# Fitting a nanobody to a charged helical surface

A surface that mixes charged and nonpolar side chains poses a chemical problem. A binder gains by covering the nonpolar atoms, but any charge it strips of water needs a new partner. Our target, an XRE family transcriptional regulator from Arcobacteraceae, presents such a surface, and our binder is a nanobody. All structures and binding outcomes here come from a predictive model, not from measurement.

Target sequence: MTKEEFCYRLKELNLIQKDFANIAHIPYSTLNNWGTMANGKIIPVPSWVKPFLEYYNKSKSFDILRHQIFKAISVEDIKK

Starting nanobody: QVQLQESGGGLVQSGGSLRLSCAASRNSSNMYITGWYRQAPGNQRELVASIAAQGRLIYVDSVKGRFTISRDIAENTVYLQMNSLNPEDTAVYYCKGFAEEGDGWVDYWGKGTQVTVSS

This is the structural model for those sequences.
């Protein structure tokens, strides 16, 4: 996963890099180093990040569905 | 304010080649350039080439095999190599990118560079 791909996936999820650092419990400065040049090499996005974002996205989709179900139940109760 | 700057446009004969460059003017380390679009007079802006989220390169069918998008990470510059140009490629070419600004992501467009292909 490239830094550009990482940032684009965050944008799709409506997260900024600071949000991801908080969610993943890593320093923002560590995240900021990804994709930069060090000793003639690009610092890679760690391999755990891609599956982490995939699971985060699935968890977010589940929470959205659960919230819609609770909202529908609440509206039904009010009609009574 | 972060801006994108295109260069390399101009007038070229049919069958010729041009290389477009796109670079960020400020805070270039925070600008992620994603691709190239073009707009001919009277038409909507259309995608030409992009680097997709999966790292896959995407080209509109009319330019496949003729155009190549590439990136120089050290220079934070994106290029569009245009070969075998024909008059249908005449348009203003724009690069697009995005940057993190405050608590969100903002899309940016370059000012555009004119490409004119004569027969």

Numbering runs sequentially along each chain, without an antibody scheme, and all mutations are in the binder.

At the start, binder Tyr32 in CDR1 lies against the target's helical residues Lys3, Glu4 and Cys7. In the framework, Arg71 pairs with target Glu4 and Ile73 touches target Ile42. CDR3 supplies Phe98, Glu100, Trp105 and Asp107, which cover the target from Cys7 to Gln17. Each round modifies the working design, the best so far, and is compared with it.

## CDR1 and its neighbors along the helix

Round 1, Y32F + F98L + G104E + D107E, is disfavored by the calculation. Tyr32 loses its hydroxyl, Phe98 loses the ring that covers target Cys7, Tyr8 and Lys11, and the acid paired with Lys11 lengthens. The model finds no reliable arrangement, so even conservative mutations can be costly together.

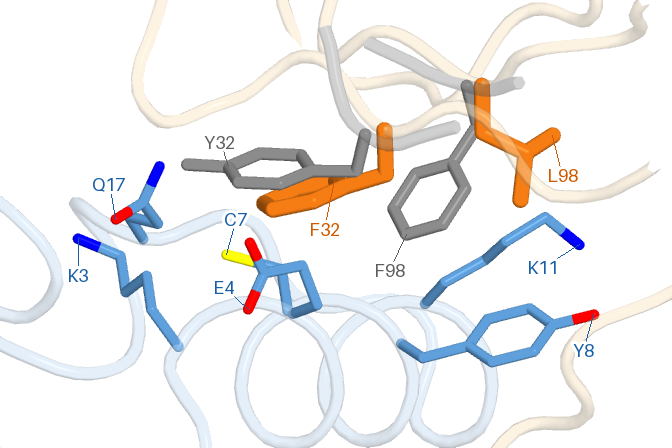
Y32F and F98L near target Lys3, Glu4, Cys7, Tyr8 and Lys11, with old side chains gray, new ones orange and target residues blue. These views use one predicted model apiece and draw its polar contacts as dashes; the text follows the consensus of the predictions, so the two can differ.

Round 2, Y32T + A53G + G55S + F98M, is predicted to be neutral. Thr32 retains only target Glu4, while Met98 reaches the same residues as phenylalanine, suggesting that a flexible nonpolar chain can substitute there. Binder Glu100 gains a hydrogen bond to target Gln17, but Trp105 leaves target Ile16. The starting sequence stays.

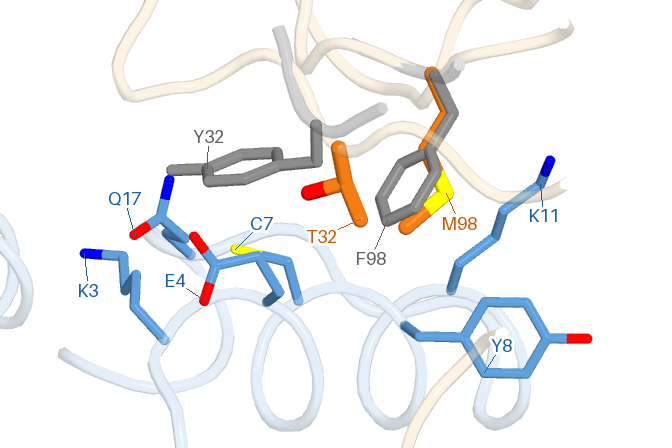
F98M and Y32T beside target Glu4, Cys7, Tyr8 and Lys11.

Round 3, N30D + Y32V + A53I + Q54T, is expected to give a stronger binder. The smaller Val32 still touches target Glu4 and Cys7. In CDR2, Ile53 now rests on target Lys3, and Thr54 hydrogen-bonds to Glu4, while Asp30 makes no lasting contact.

The nanobody also shifts: its Ile33 and Ala52 join the interface, Arg71 and Ile73 lose their packing, and Phe98 moves off target Cys7. A closer fit around Glu4 may explain the gain, though no mutation is isolated. This becomes the working design.

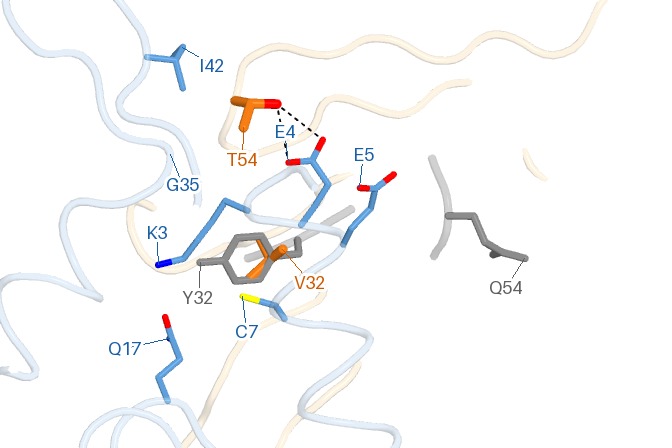
Y32V and Q54T near target Lys3, Glu4, Glu5 and Cys7.

## CDR3 and CDR2 at opposite ends of the site

Round 4, F98I + D103W + W105I + D107Y, is predicted to be strongly deleterious, and no dependable complex emerges. Binder Trp105 ordinarily spans target Cys7, Leu10, Lys11 and Gln17 and hydrogen-bonds to the Leu15 backbone. Isoleucine has neither that breadth nor a side-chain donor, and the Phe98 ring disappears too.

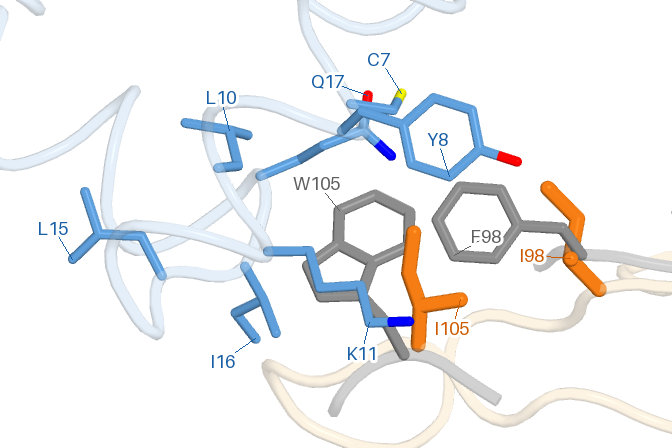
W105I and F98I overlaid on the earlier pose, near target Tyr8, Leu10, Lys11 and Leu15.

In round 5, A52R + T54P + G102A is less likely to bind, by the model. Proline cannot supply Thr54's hydrogen bond to target Glu4. In a shifted pose, Pro54 meets target Glu5, Arg52 meets target Tyr8, and binder Val32 and Ile33 lose packing. Placing an arginine near an acid does not guarantee a salt bridge.

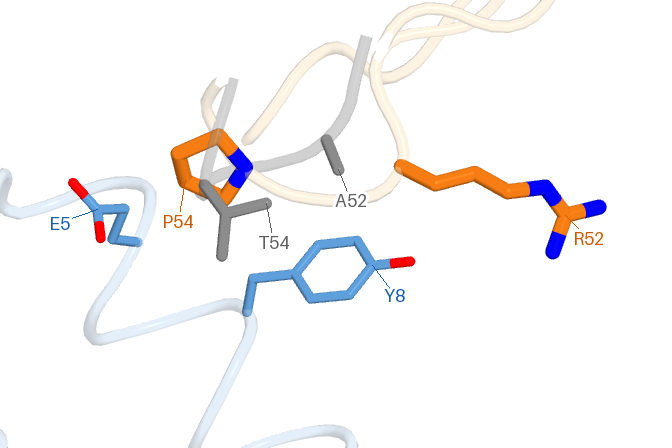
T54P and A52R beside target Glu5 and Tyr8, with the old binder overlaid on the new pose.

Round 6, S28I + D103E, leaves the prediction essentially unchanged. Position 28 stays clear of the target, and either acid at 103 only grazes target Ile16. Neither mutation is kept.

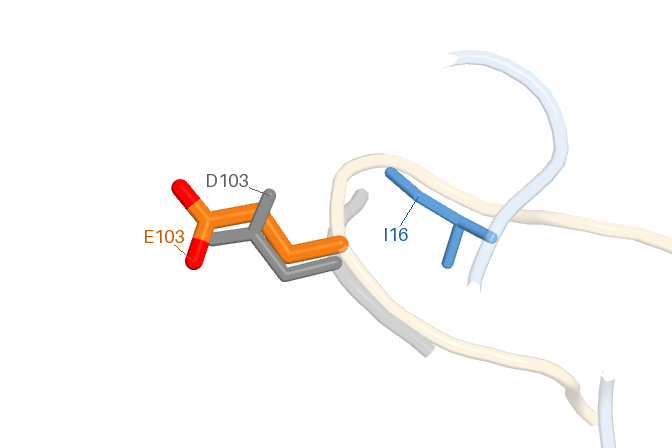
D103E next to target Ile16.

Round 7, V32D + F98R + D107Q, is heavily disfavored, with no trustworthy placement of the binder. Asp32 would put a negative charge beside target Glu4, and Arg98 a positive one beside target Lys11. Both replace nonpolar packing with possible repulsion, while Gln107 removes an acid near that lysine.

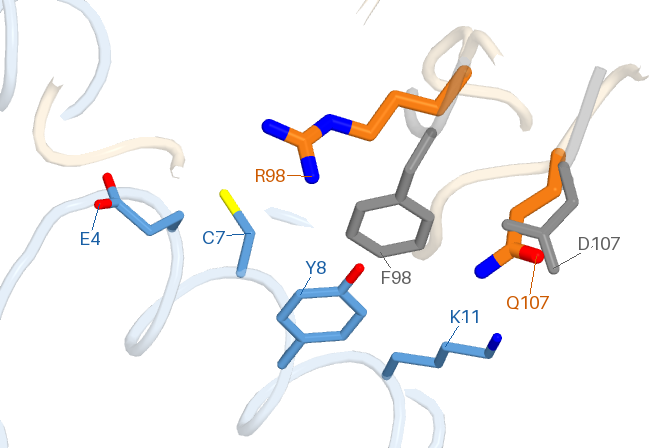
F98R and D107Q overlaid on the earlier pose, near target Tyr8 and Lys11.

## Polar partners around target Glu4 and Tyr8

The calculation favors round 8, I33E + G104R. Binder Ile33 had rested against target Glu4 and Tyr8; Glu33 gives up the former but keeps the latter and adds a hydrogen bond to it. A carboxylate is a good acceptor for a tyrosine hydroxyl. Arg104 only brushes target Ile16, so the new bond is the more visible explanation, although the two mutations are not separated. Both enter the working design.

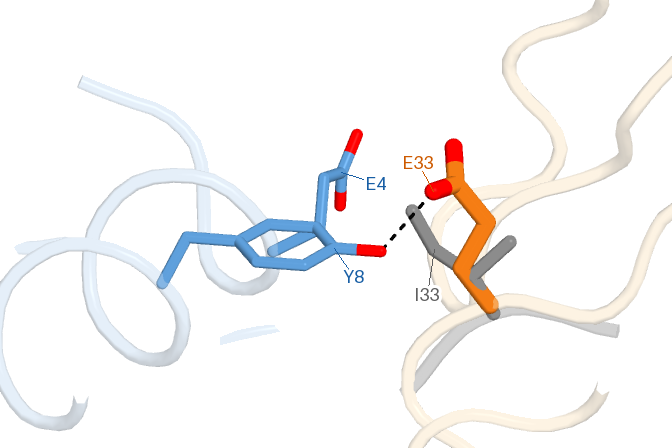
I33E beside target Glu4 and Tyr8.

Round 9, E33H + F98L + E100S + G102D, is expected to bind far more weakly and yields no credible pose. It alters the new partner of target Tyr8 and shrinks Phe98. Serine at 100 is also probably too short to copy Glu100, which lies along target Ile16 and Gln17 and hydrogen-bonds to the Gln17 backbone.

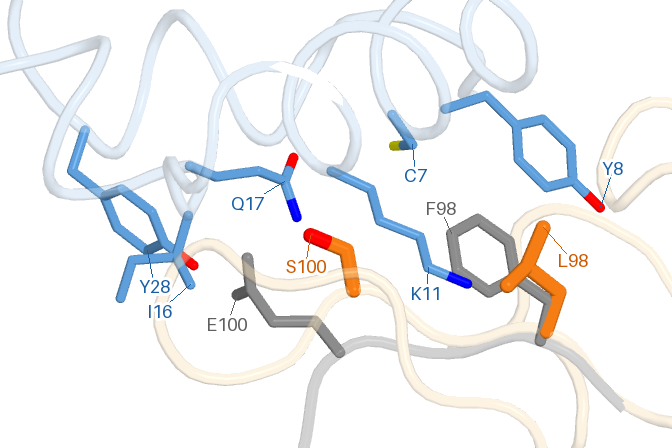
E100S and F98L overlaid on the earlier pose, near target Tyr8, Lys11, Ile16 and Gln17.

Round 10, R56F + D107N, is predicted to destabilize the complex severely. In the working design, binder Arg56 forms a salt bridge with target Glu5, and Asp107 with target Lys11. Both replacements are uncharged, and the model no longer settles on a pose. Charge pairing probably matters, but we cannot say which loss costs more.

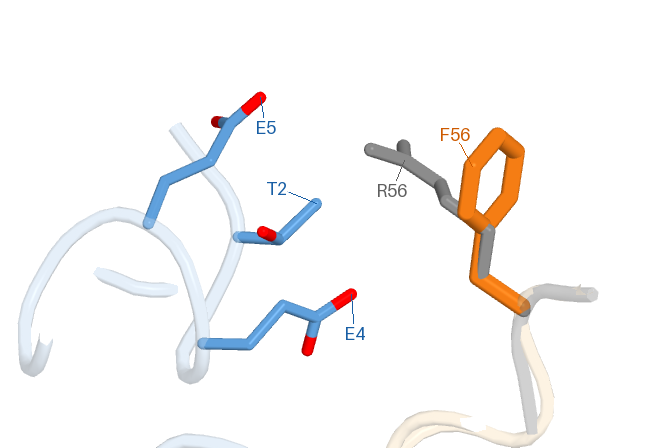
R56F overlaid on the earlier pose, near target Thr2, Glu4 and Glu5.

Round 11, S28I + T34I + A52T, is predicted to be beneficial. Like alanine, Thr52 sits against target Glu4, but its hydroxyl adds a hydrogen bond. Binder Ile53 now also reaches Glu4, and Val32 reaches target Tyr8. Neither new isoleucine holds a steady contact, though Ile34 could influence loop shape. All three mutations carry forward, and in this working design Arg56 pairs with Glu4.

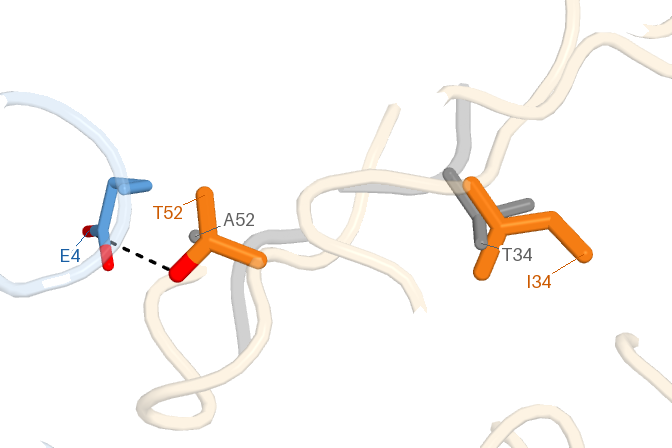
A52T and T34I, with target Glu4.

Round 12, I53S + T54G + F98W, is much less likely to bind, by the model. Ser53 hardly reaches target Lys3, and Gly54 has no hydroxyl for target Glu4. Binder Thr52 and Glu33 also lose their hydrogen bonds, and Val32 leaves target Tyr8. Trp98 keeps the old contacts and adds target Cys7, and Glu100 gains a bond to Gln17, so the damage appears to center on CDR2 and CDR1.

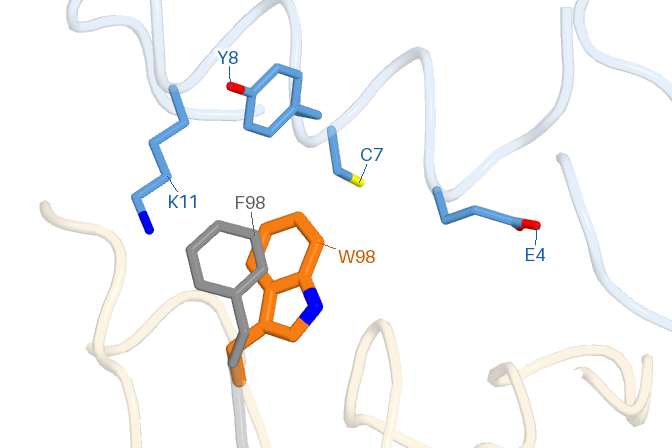
F98W among target Glu4, Cys7, Tyr8 and Lys11.

## The face around target Leu10 and the adjoining loop

In round 13, T54R + F98W + W105E is strongly disfavored, leaving no convincing complex to inspect. Arg54 could in principle pair with target Glu4, but it is much longer than the threonine bonded there. Glu105 would bring charge to the patch that tryptophan covers around target Cys7 and Leu10.

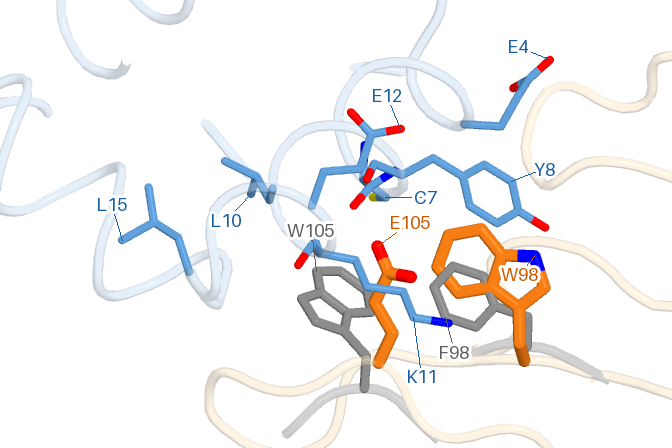
W105E and F98W overlaid on the earlier pose, near target Cys7, Tyr8, Leu10, Lys11 and Leu15.

Round 14, I53R + E100L + R104I, is expected to be a much weaker binder, and its placement is uncertain. Arg53 would face target Lys3 as well as Glu4, risking repulsion where isoleucine simply packs. The leucine side chain at 100 cannot hydrogen-bond to the target's Gln17 backbone.

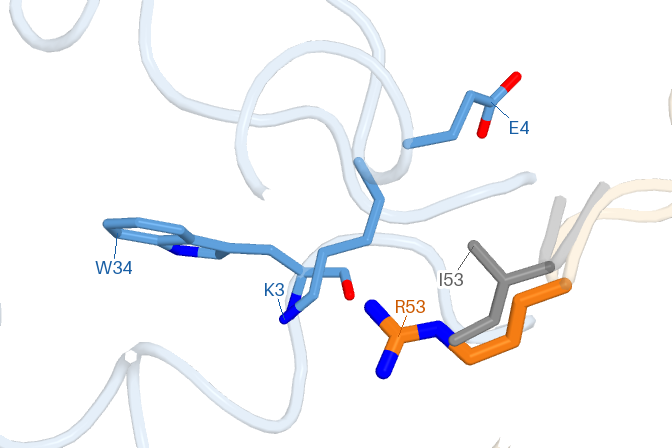
I53R overlaid on the earlier pose, near target Lys3, Glu4 and Trp34.

For round 15, D103L + W105E, the predicted effect is highly deleterious, with no well-defined pose. Since position 103 only skims target Ile16, this is our clearest evidence about Trp105. Glutamate probably fails because it can neither cover target Leu10 as the indole does nor donate to the Leu15 backbone.

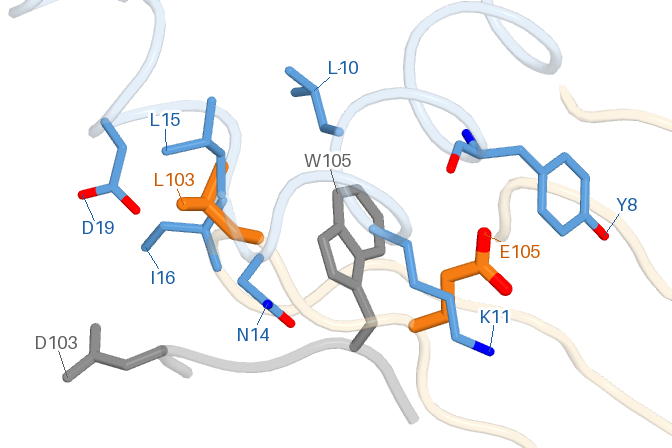
W105E and D103L overlaid on the earlier pose, near target Leu10, Lys11, Leu15 and Ile16.

## Side-chain size and shape across the interface

Round 16, V32I + R56K + F98L + R104Q, is predicted to destabilize the complex greatly, and the model cannot place the binder reliably. Ile32 adds a carbon against target Glu4, Cys7 and Tyr8, Lys56 keeps the charge but changes its geometry, and Leu98 offers less surface. The old contacts do not reveal which modest change matters.

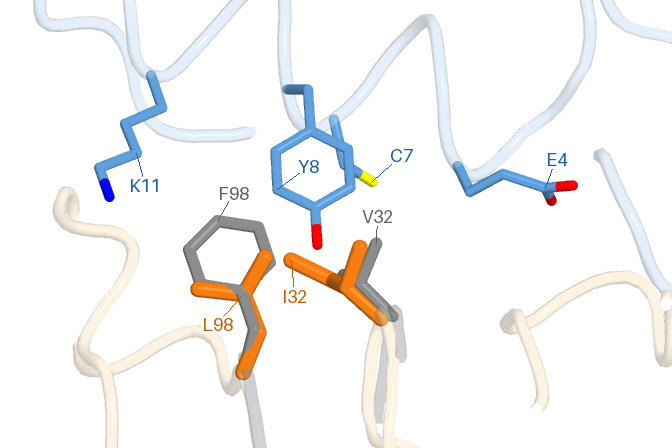
V32I and F98L overlaid on the earlier pose, near target Glu4, Cys7, Tyr8 and Lys11.

The calculation strongly disfavors round 17, V32M + I53Y + F98W + W105A, and gives no secure pose. Three side chains lying against the target helix grow, while Ala105 gives up the whole indole. Extra bulk elsewhere apparently cannot replace coverage of target Leu10 and the bond to Leu15.

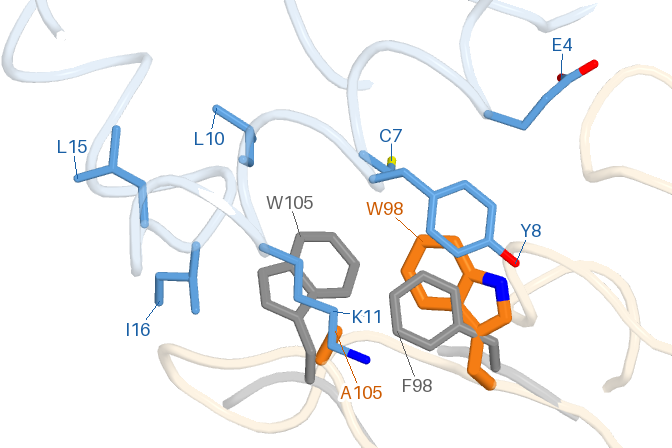
W105A and F98W overlaid on the earlier pose, near target Cys7, Tyr8, Leu10, Lys11 and Leu15.

Round 18, V32R + E33M + F98W + D107W, is far less likely to bind, by the model, which finds no consistent arrangement. Met33 removes the carboxylate bonded to target Tyr8, and Trp107 removes the one paired with target Lys11. Arg32 and Trp98 may also crowd the helix.

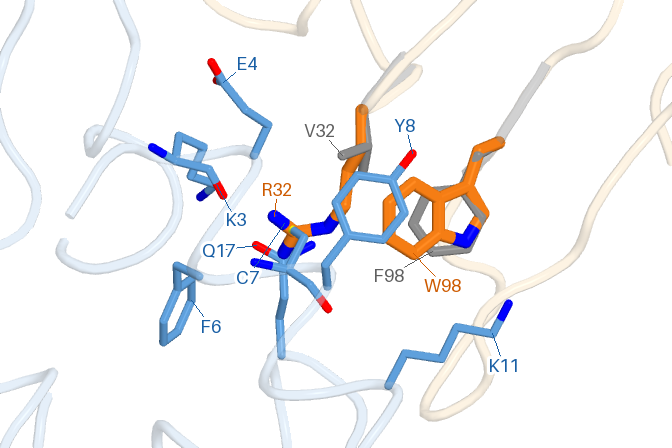
V32R and F98W overlaid on the earlier pose, near target Glu4, Cys7, Tyr8 and Lys11.

Round 19, I53A + R56A + E100Q + D103E, is predicted to be severely deleterious, again without a reliable complex. The alanines remove CDR2's packing on target Lys3 and its salt bridge to Glu4. Gln100 retains glutamate's shape but loses its charge beside the target's Gln17 backbone. D103E was tolerated in round 6, so the other mutations are likelier causes.

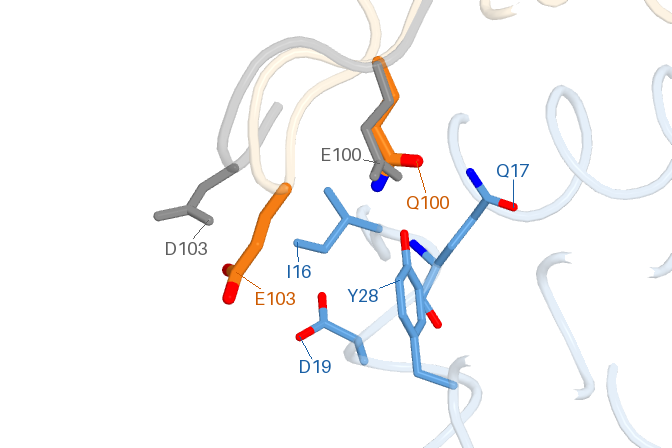
E100Q and D103E overlaid on the earlier pose, near target Ile16, Gln17, Asp19 and Tyr28.

## What the site asks of a binder

The best design is that of round 11, which includes the mutations of rounds 3 and 8. It is expected to be a much stronger binder than the starting nanobody, although its modelled interface is only moderately certain.

Final nanobody: QVQLQESGGGLVQSGGSLRLSCAASRNISDMVEIGWYRQAPGNQRELVASITITGRLIYVDSVKGRFTISRDIAENTVYLQMNSLNPEDTAVYYCKGFAEEGDRWVDYWGKGTQVTVSS

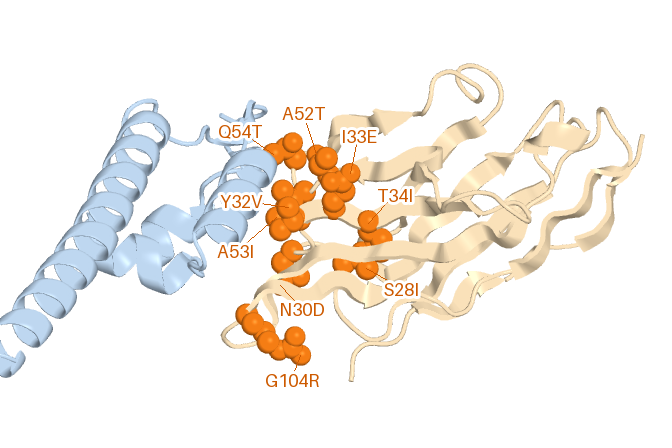
The final complex, with the target pale blue, the binder pale orange and side chains that differ from the start as orange spheres.

The predictions favor surrounding target Glu4 with CDR2: small hydroxyl donors at binder positions 52 and 54, arginine at 56, and nonpolar isoleucine at 53, which also covers target Lys3. In CDR1, they favor compact Val32 against the helix and Glu33 as an acceptor for target Tyr8.

In CDR3, they favor keeping the original contacts. Trp105 combines broad packing with a bond to the target's Leu15 backbone, Glu100 engages the Gln17 backbone, and Asp107 pairs with Lys11. Phe98 covers target Tyr8 and Lys11; methionine appears tolerable there, whereas every variant carrying leucine is disfavored.

The calculations argue against replacing Trp105, putting charges at packing positions 32, 53 and 98, trimming the CDR2 side chains, or removing the salt bridges together. Because every round combines mutations, these preferences are inferences about individual residues and await experiment.